Student: The target is an outer membrane efflux protein from Flavobacteriaceae, possibly a single domain of it: MRNAKVNLEAQKILKEQLLVSIVRDFNNAWDDYENKLSVYRLQEHNIKTAQNNFDRTEEQFKLGQINSIEFRQAQINLLNAELSRNQAKYLAKIAEMQMLQISGDLLNIEF

The starting nanobody, numbered sequentially, is: QVQLVESGGGLVQAGGSLRLSCAASGYPFSRAIMGWYRQAPGKERELVAGIVATFGITYYADSVKGRFTISRDNAKNTVYLQMNSLKPEDTAVYYCAAIRFGGVPEIYWGQGTQVTVSS

Predicted structure:
Amino acid sequence: MRNAKVNLEAQKILKEQLLVSIVRDFNNAWDDYENKLSVYRLQEHNIKTAQNNFDRTEEQFKLGQINSIEFRQAQINLLNAELSRNQAKYLAKIAEMQMLQISGDLLNIEF
Amino acid sequence: QVQLVESGGGLVQAGGSLRLSCAASGYPFSRAIMGWYRQAPGKERELVAGIVATFGITYYADSVKGRFTISRDNAKNTVYLQMNSLKPEDTAVYYCAAIRFGGVPEIYWGQGTQVTVSS
């Protein structure tokens, strides 16, 4: 039994196992990034809605049509939308970095 | 079946620019990474740039960062490599590749296009 031939077959098997593992990690990272990006896009829409509502409420407040409590609630709603969008952006960026790392690993594998 | 056809190679003086194209056909909407590799005579093939076309996530080898840009046109199913500030060290055969993940992972290669950068 030649040690070089056995080592070559063992390296081939380990390469195949590594490839299967990386493909699974890639598909999981793909799903995660797609989900995080979808949430971020939703929050960008939500912040536009909150901004439009705030602008209307500000006008109503200036005209005396609503009280300061109602106006303050619109300010809080806009701030909460901004915080939610920023969190979603951060989570999407983390998922993007995972995709970048795994994609780099795959691009550097000798097939 | 997947086919990749490269174009845009040629001879250029140092400091010049070239734009490579890789047209893909038979490429299903399965998850994929596309990339550009190069091989100089007597050297191993090396990664130059990669892209996750669906998301536009890009990767560059350190030797080409800031000089090369990978991009895509999904409507034409085409990936581009814009090569600026070319150096004689960039002389190689450039290959387009696609890694497909629809079950068993597969990599597909184009035939290659020669890029020669003269002093």

Tutor: All structures and binding effects here are predicted by computation, and none is measured.

Student: What does the binder swap R31F in CDR1 do?

Tutor: Predicted affinity decreases sharply, and no reliable pose emerges. Arg31 forms a salt bridge with target Asp31, hydrogen-bonds to the Asn27 backbone and lies against Trp30. Phenylalanine cannot make those polar links, which probably explains the loss.

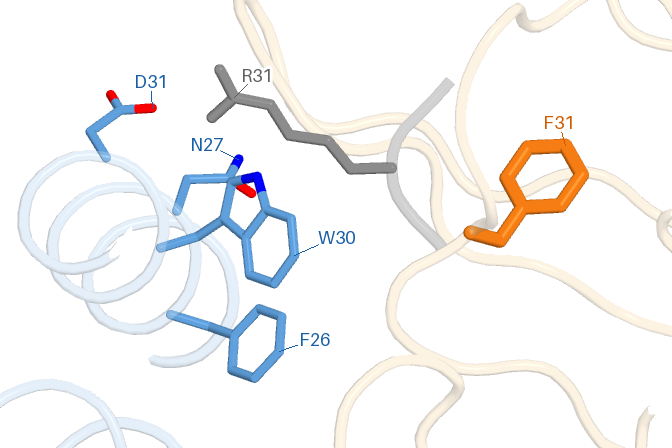
R31F beside target Asn27, Trp30 and Asp31, with the old side chain gray, the new one orange and target residues blue. Dashes in these pictures mark polar contacts in a single prediction; the text counts only contacts that most of the models share.

Student: How about F55Y in CDR2 with I99T in CDR3?

Tutor: Predicted affinity is far lower, with no dependable pose. In the parent sequence, Phe55 rests on target Trp30, Tyr33 and Glu34, and Ile99 on Leu106, Leu107 and Phe111. Both swaps bring hydroxyls to largely hydrophobic patches, so either could be responsible.

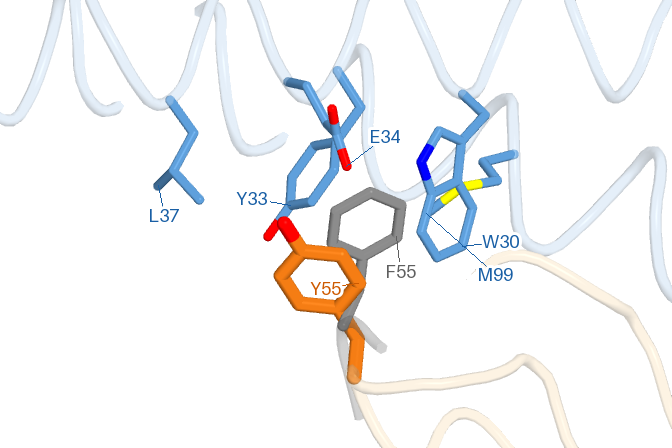
F55Y near target Trp30, Tyr33 and Glu34.

Student: And F101L in CDR3?

Tutor: Predicted affinity is essentially unchanged. Leucine keeps target Val23 and Phe26, trading Leu106 for Trp30 and a backbone hydrogen bond to Asn27. A ring seems unnecessary here, but the parent sequence stays.

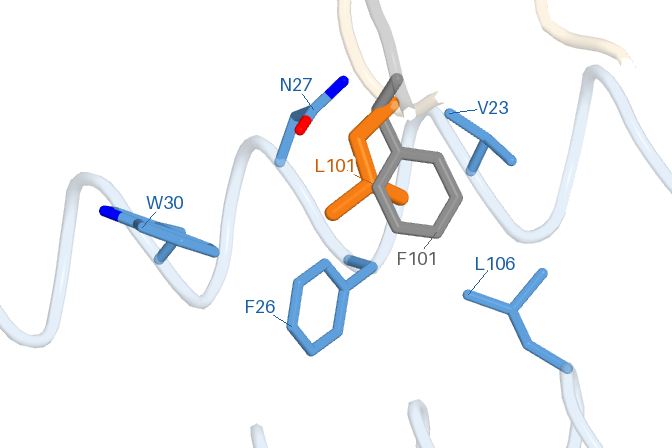
F101L among target Val23, Phe26, Trp30 and Leu106.

Student: What about M34L with G35A in CDR1?

Tutor: Predicted affinity holds steady, and neither is kept. Both original residues only graze target Leu107; Ala35 still does, while Leu34 has no lasting contact. These modest changes lie at the interface's edge.

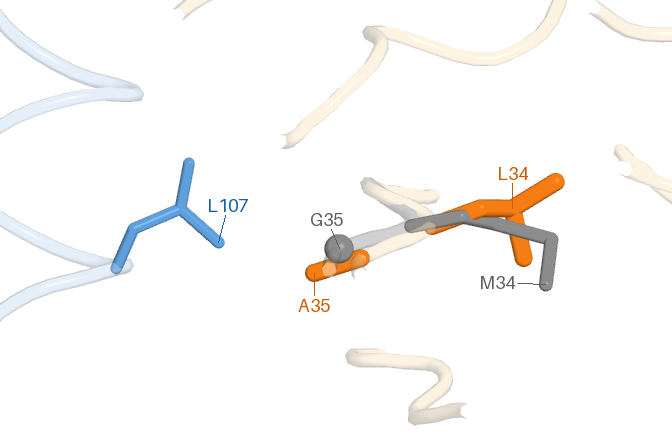
M34L and G35A near target Leu107.

Student: What happens with G102R in CDR3?

Tutor: Predicted affinity increases, and Arg102 joins the parent sequence. Neither glycine nor arginine touches the target consistently, so contacts don't explain the gain.

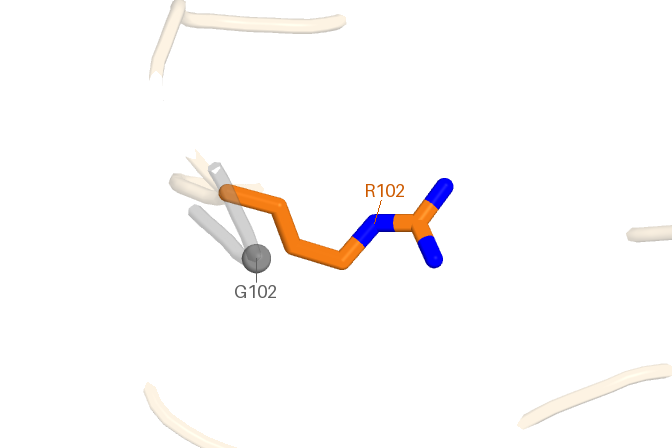
G102R, with no target residue close enough to draw.

Student: And G35R with Y59M in CDR2?

Tutor: Predicted affinity decreases steeply, leaving the pose uncertain. Tyr59 lies against target Gly104 and Leu107, and Gly35 skims Leu107. Bulky, charged arginine may crowd that spot, or the missing ring may matter; this trial cannot separate them.

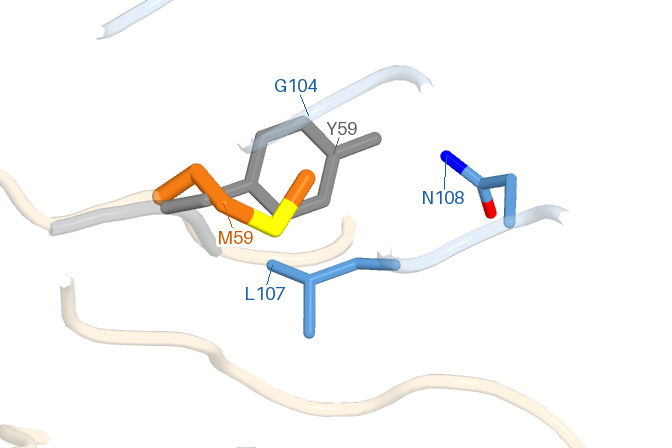
Y59M overlaid on the earlier pose, by target Gly104 and Leu107.

Student: What does V104L in CDR3 do?

Tutor: Predicted affinity barely moves, so valine stays. It only brushes target Val23, whereas leucine reaches Glu16, Leu19 and Val20. Meanwhile binder Arg31 loses its hydrogen bond to the target's Asn27 backbone, perhaps offsetting the added packing.

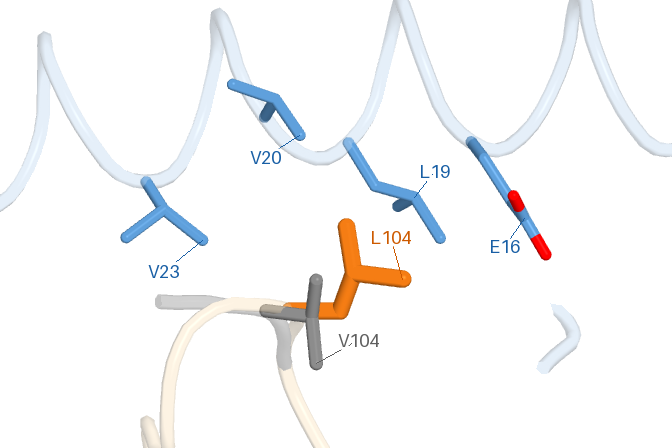
V104L beside target Glu16, Leu19, Val20 and Val23.

Student: How does I107R in CDR3 fare?

Tutor: Predicted affinity is higher, and the swap is kept. Arginine preserves isoleucine's contact with target Phe111 and adds hydrogen bonds to the backbone of Leu106 and Ile109. Its long chain can pack while its tip donates to carbonyls exposed where the helix ends, a plausible source of the gain.

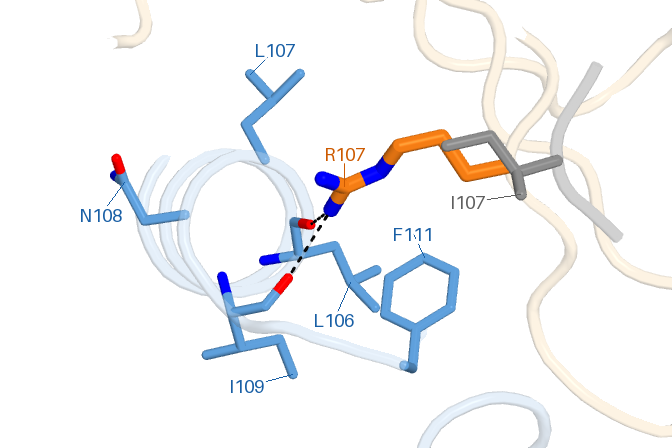
I107R with target Leu106, Ile109 and Phe111.

Student: What about G50Y in CDR2?

Tutor: Predicted affinity decreases, so glycine remains. Where glycine scarcely meets target Leu107, tyrosine contacts Leu100, Ser103, Gly104 and Leu107 and hydrogen-bonds to the backbone of Leu100 and Gly104. However, binder Val104 loses target Leu19, and binder Pro105 loses target Leu106, which may outweigh those additions.

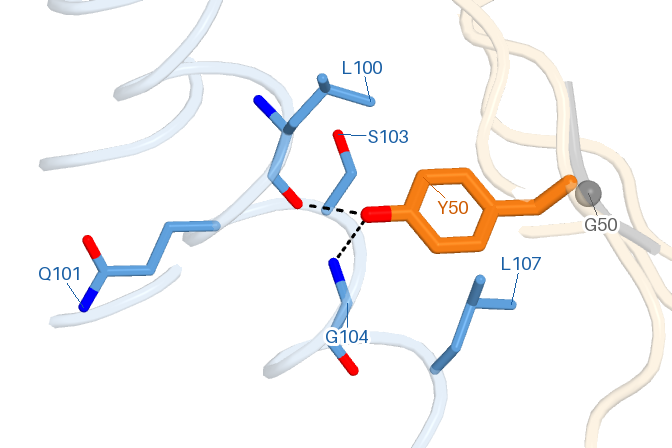
G50Y against target Leu100, Ser103, Gly104 and Leu107.

Student: And R31S, I57V and G103D, across all three CDRs?

Tutor: Predicted affinity is much lower, without a trustworthy pose. Serine gives up Arg31's salt bridge, valine shortens a side chain touching target Tyr33, Glu96, Met99 and Leu100, and aspartate puts charge near target Leu19, Val20 and Val23. The earlier Arg31 swap makes R31S a suspect, though it isn't isolated.

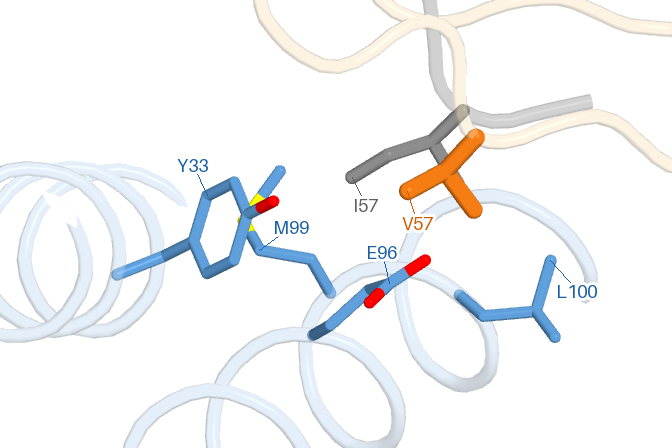
I57V overlaid on the earlier pose, by target Tyr33, Glu96, Met99 and Leu100.

Student: What comes of F55W with P105S in CDR3?

Tutor: A large decrease in predicted affinity. Tryptophan retains phenylalanine's partners, but serine keeps only target Phe111, losing proline's contacts with Leu19, Val23 and Leu106. That points toward P105S, without clearing the larger ring at 55.

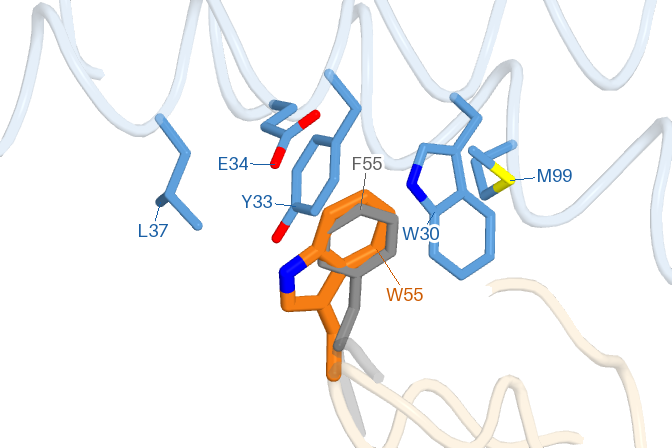
F55W near target Trp30, Tyr33 and Glu34.

Student: How about T54Y and I57S in CDR2, plus F101I?

Tutor: Predicted affinity increases, and all three enter the parent sequence. Tyr54 keeps threonine's contact with target Trp30 and adds a hydrogen bond to Glu34. Ser57 gives up target Tyr33 and Met99 but hydrogen-bonds to Glu96, while Ile101 retains only Phe26. Hydroxyls suit these acidic partners and may compensate for lost packing, though no swap earns individual credit.

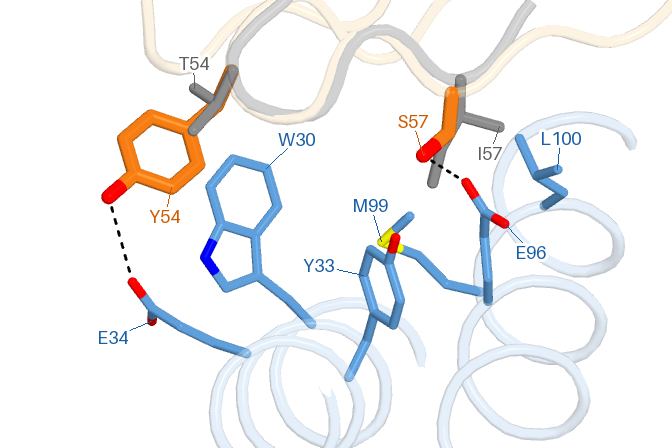
T54Y and I57S with target Trp30, Glu34, Glu96 and Leu100.

Student: And I99P, G103D and P105F, all in CDR3?

Tutor: Predicted affinity decreases greatly, and the pose moves. Pro99 loses isoleucine's hold on target Leu106, Leu107 and Phe111. Phe105 exchanges target Val23 for Leu106, and Asp103, like glycine, hardly touches Val23. Lost hydrophobic packing and a reshaped loop are both plausible causes.

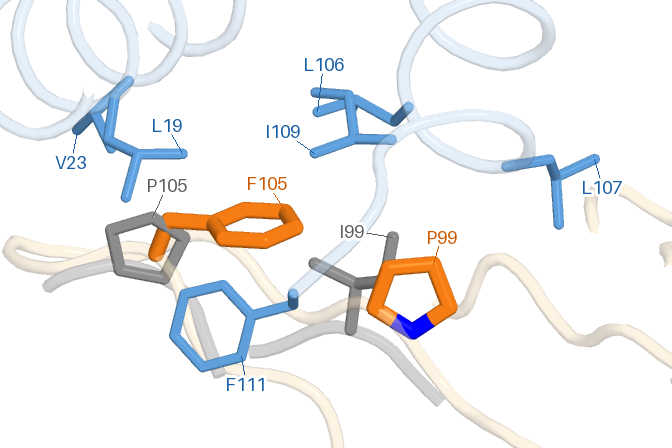
I99P and P105F near target Leu19, Leu106, Leu107 and Phe111.

Student: What about S30G in CDR1 with G50Y?

Tutor: Predicted affinity is higher, so both are kept. Gly30 drops serine's faint contact with target Trp30, and Tyr50 makes the same contacts as in its earlier trial. Binder Arg31 regains its bond to the target's Asn27 backbone, and binder Ile33 regains target Leu106. Tyr50's value apparently depends on context, whether S30G or the swaps adopted in between.

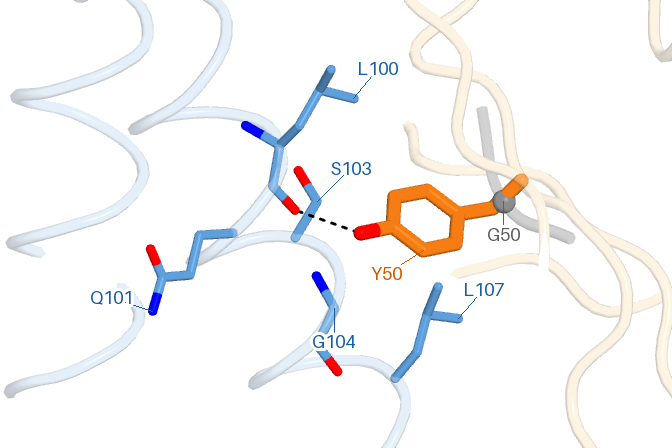
G50Y beside target Leu100, Ser103, Gly104 and Leu107.

Student: What does R107H do?

Tutor: Predicted affinity decreases drastically, and no pose is convincing. Arg107 now bonds to the backbone of target Leu106, Leu107 and Ile109 and leans on Leu107 and Phe111. Histidine may offer neither arginine's reach nor the original isoleucine's hydrophobic fit.

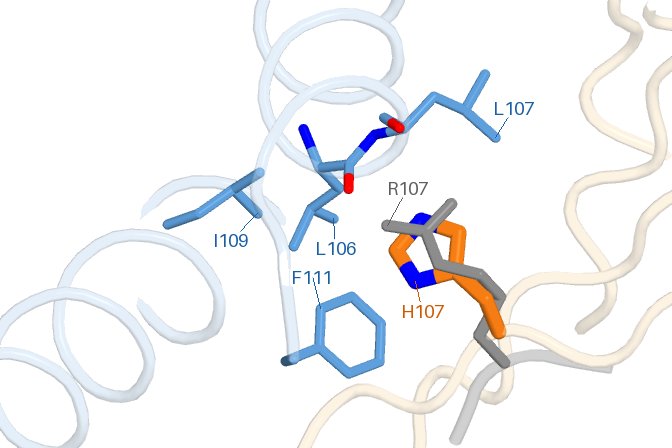
R107H overlaid on the earlier pose, by target Leu106, Leu107, Ile109 and Phe111.

Student: And Y54D with G103P and E106S in CDR3?

Tutor: Predicted affinity is lower. Asp54 still touches target Trp30 but loses the hydrogen bond to Glu34, which it may repel. Pro103 loses a marginal contact with target Val23, and Ser106 grazes Phe111 as glutamate does. Binder Pro105 also loses target Leu19, so the cause may be shared.

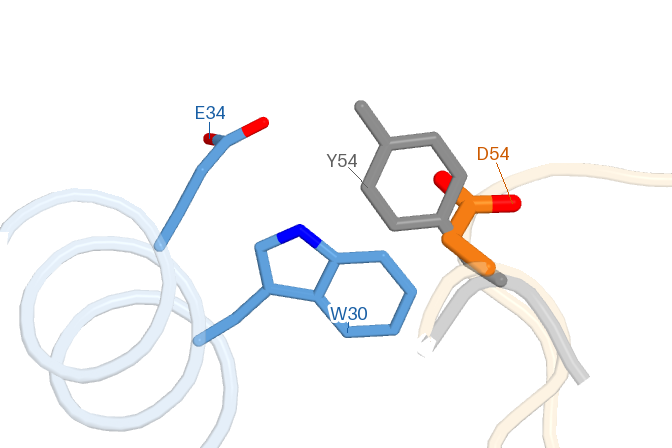
Y54D near target Trp30 and Glu34.

Student: How does I101L fare?

Tutor: Predicted affinity is about the same, so isoleucine stays. Leucine adds target Val23 and Leu106 to the Phe26 contact, yet this position again seems indifferent among these hydrophobic side chains.

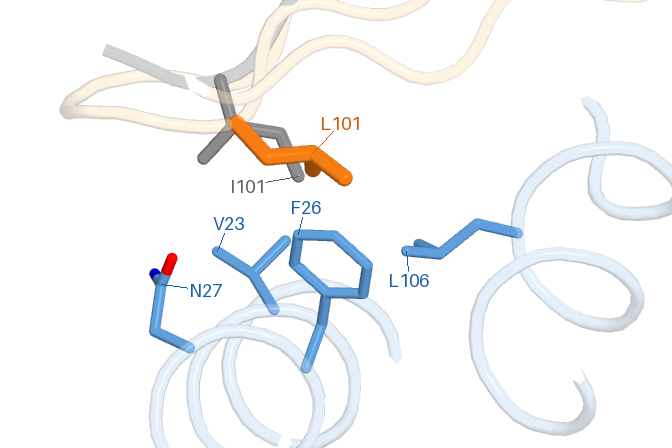
I101L with target Val23, Phe26 and Leu106.

Student: What about F55T?

Tutor: Predicted affinity is far lower. Phe55 spans target Trp30, Tyr33, Glu34, Leu37 and Met99, while threonine loses Glu34 and Leu37. A small, polar side chain probably covers too little of this patch.

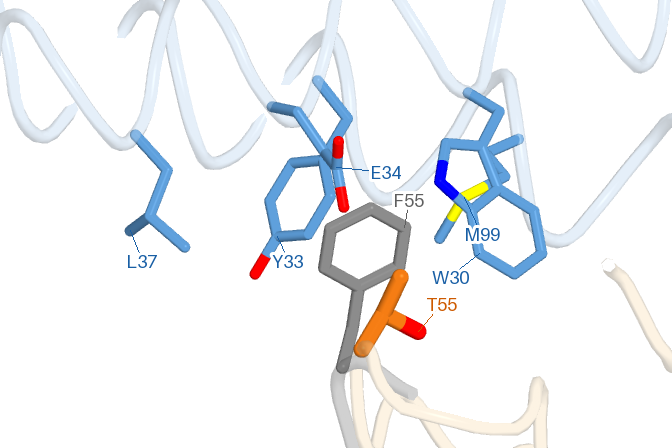
F55T among target Trp30, Tyr33, Glu34, Leu37 and Met99.

Student: Which design is best overall?

Tutor: The one carrying S30G, G50Y, T54Y, I57S, F101I, G102R and I107R. Its predicted affinity is far higher than the starting nanobody's, and its interface is confidently modelled: QVQLVESGGGLVQAGGSLRLSCAASGYPFGRAIMGWYRQAPGKERELVAYIVAYFGSTYYADSVKGRFTISRDNAKNTVYLQMNSLKPEDTAVYYCAAIRIRGVPERYWGQGTQVTVSS

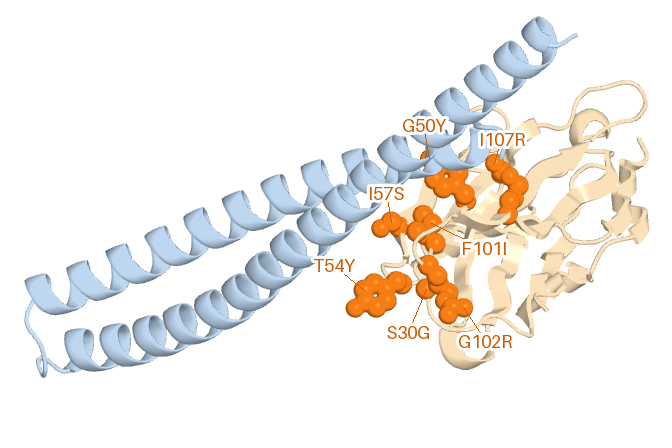
The final complex, with the target pale blue, the binder pale orange and changed side chains as orange spheres.

Student: So what does this target want from a binder?

Tutor: The predictions favor hydrophobic coverage with well-placed polar links. Binder Phe55, Val52 and Tyr54 cover the patch around target Trp30. Binder Ile33, Tyr37, Leu47 and Ile99 surround target Leu107, while Pro105 and a hydrophobic residue at 101 meet the helix bearing target Leu19, Val23 and Phe26.

They favor arginine at binder position 31, facing target Asp31, and at 107, facing the backbone where the helix ends. Arg102 helps for unclear reasons. Hydroxyls at 54 and 57 suit target Glu34 and Glu96, though they arrive together, and Tyr50 appears useful only in some backgrounds.

They disfavor replacing Arg31 or Arg107 and shrinking Phe55. On evidence from combined swaps only, they also argue against disturbing Ile99 or Pro105, or putting an acid at 54. Extra contacts alone do not assure higher predicted affinity.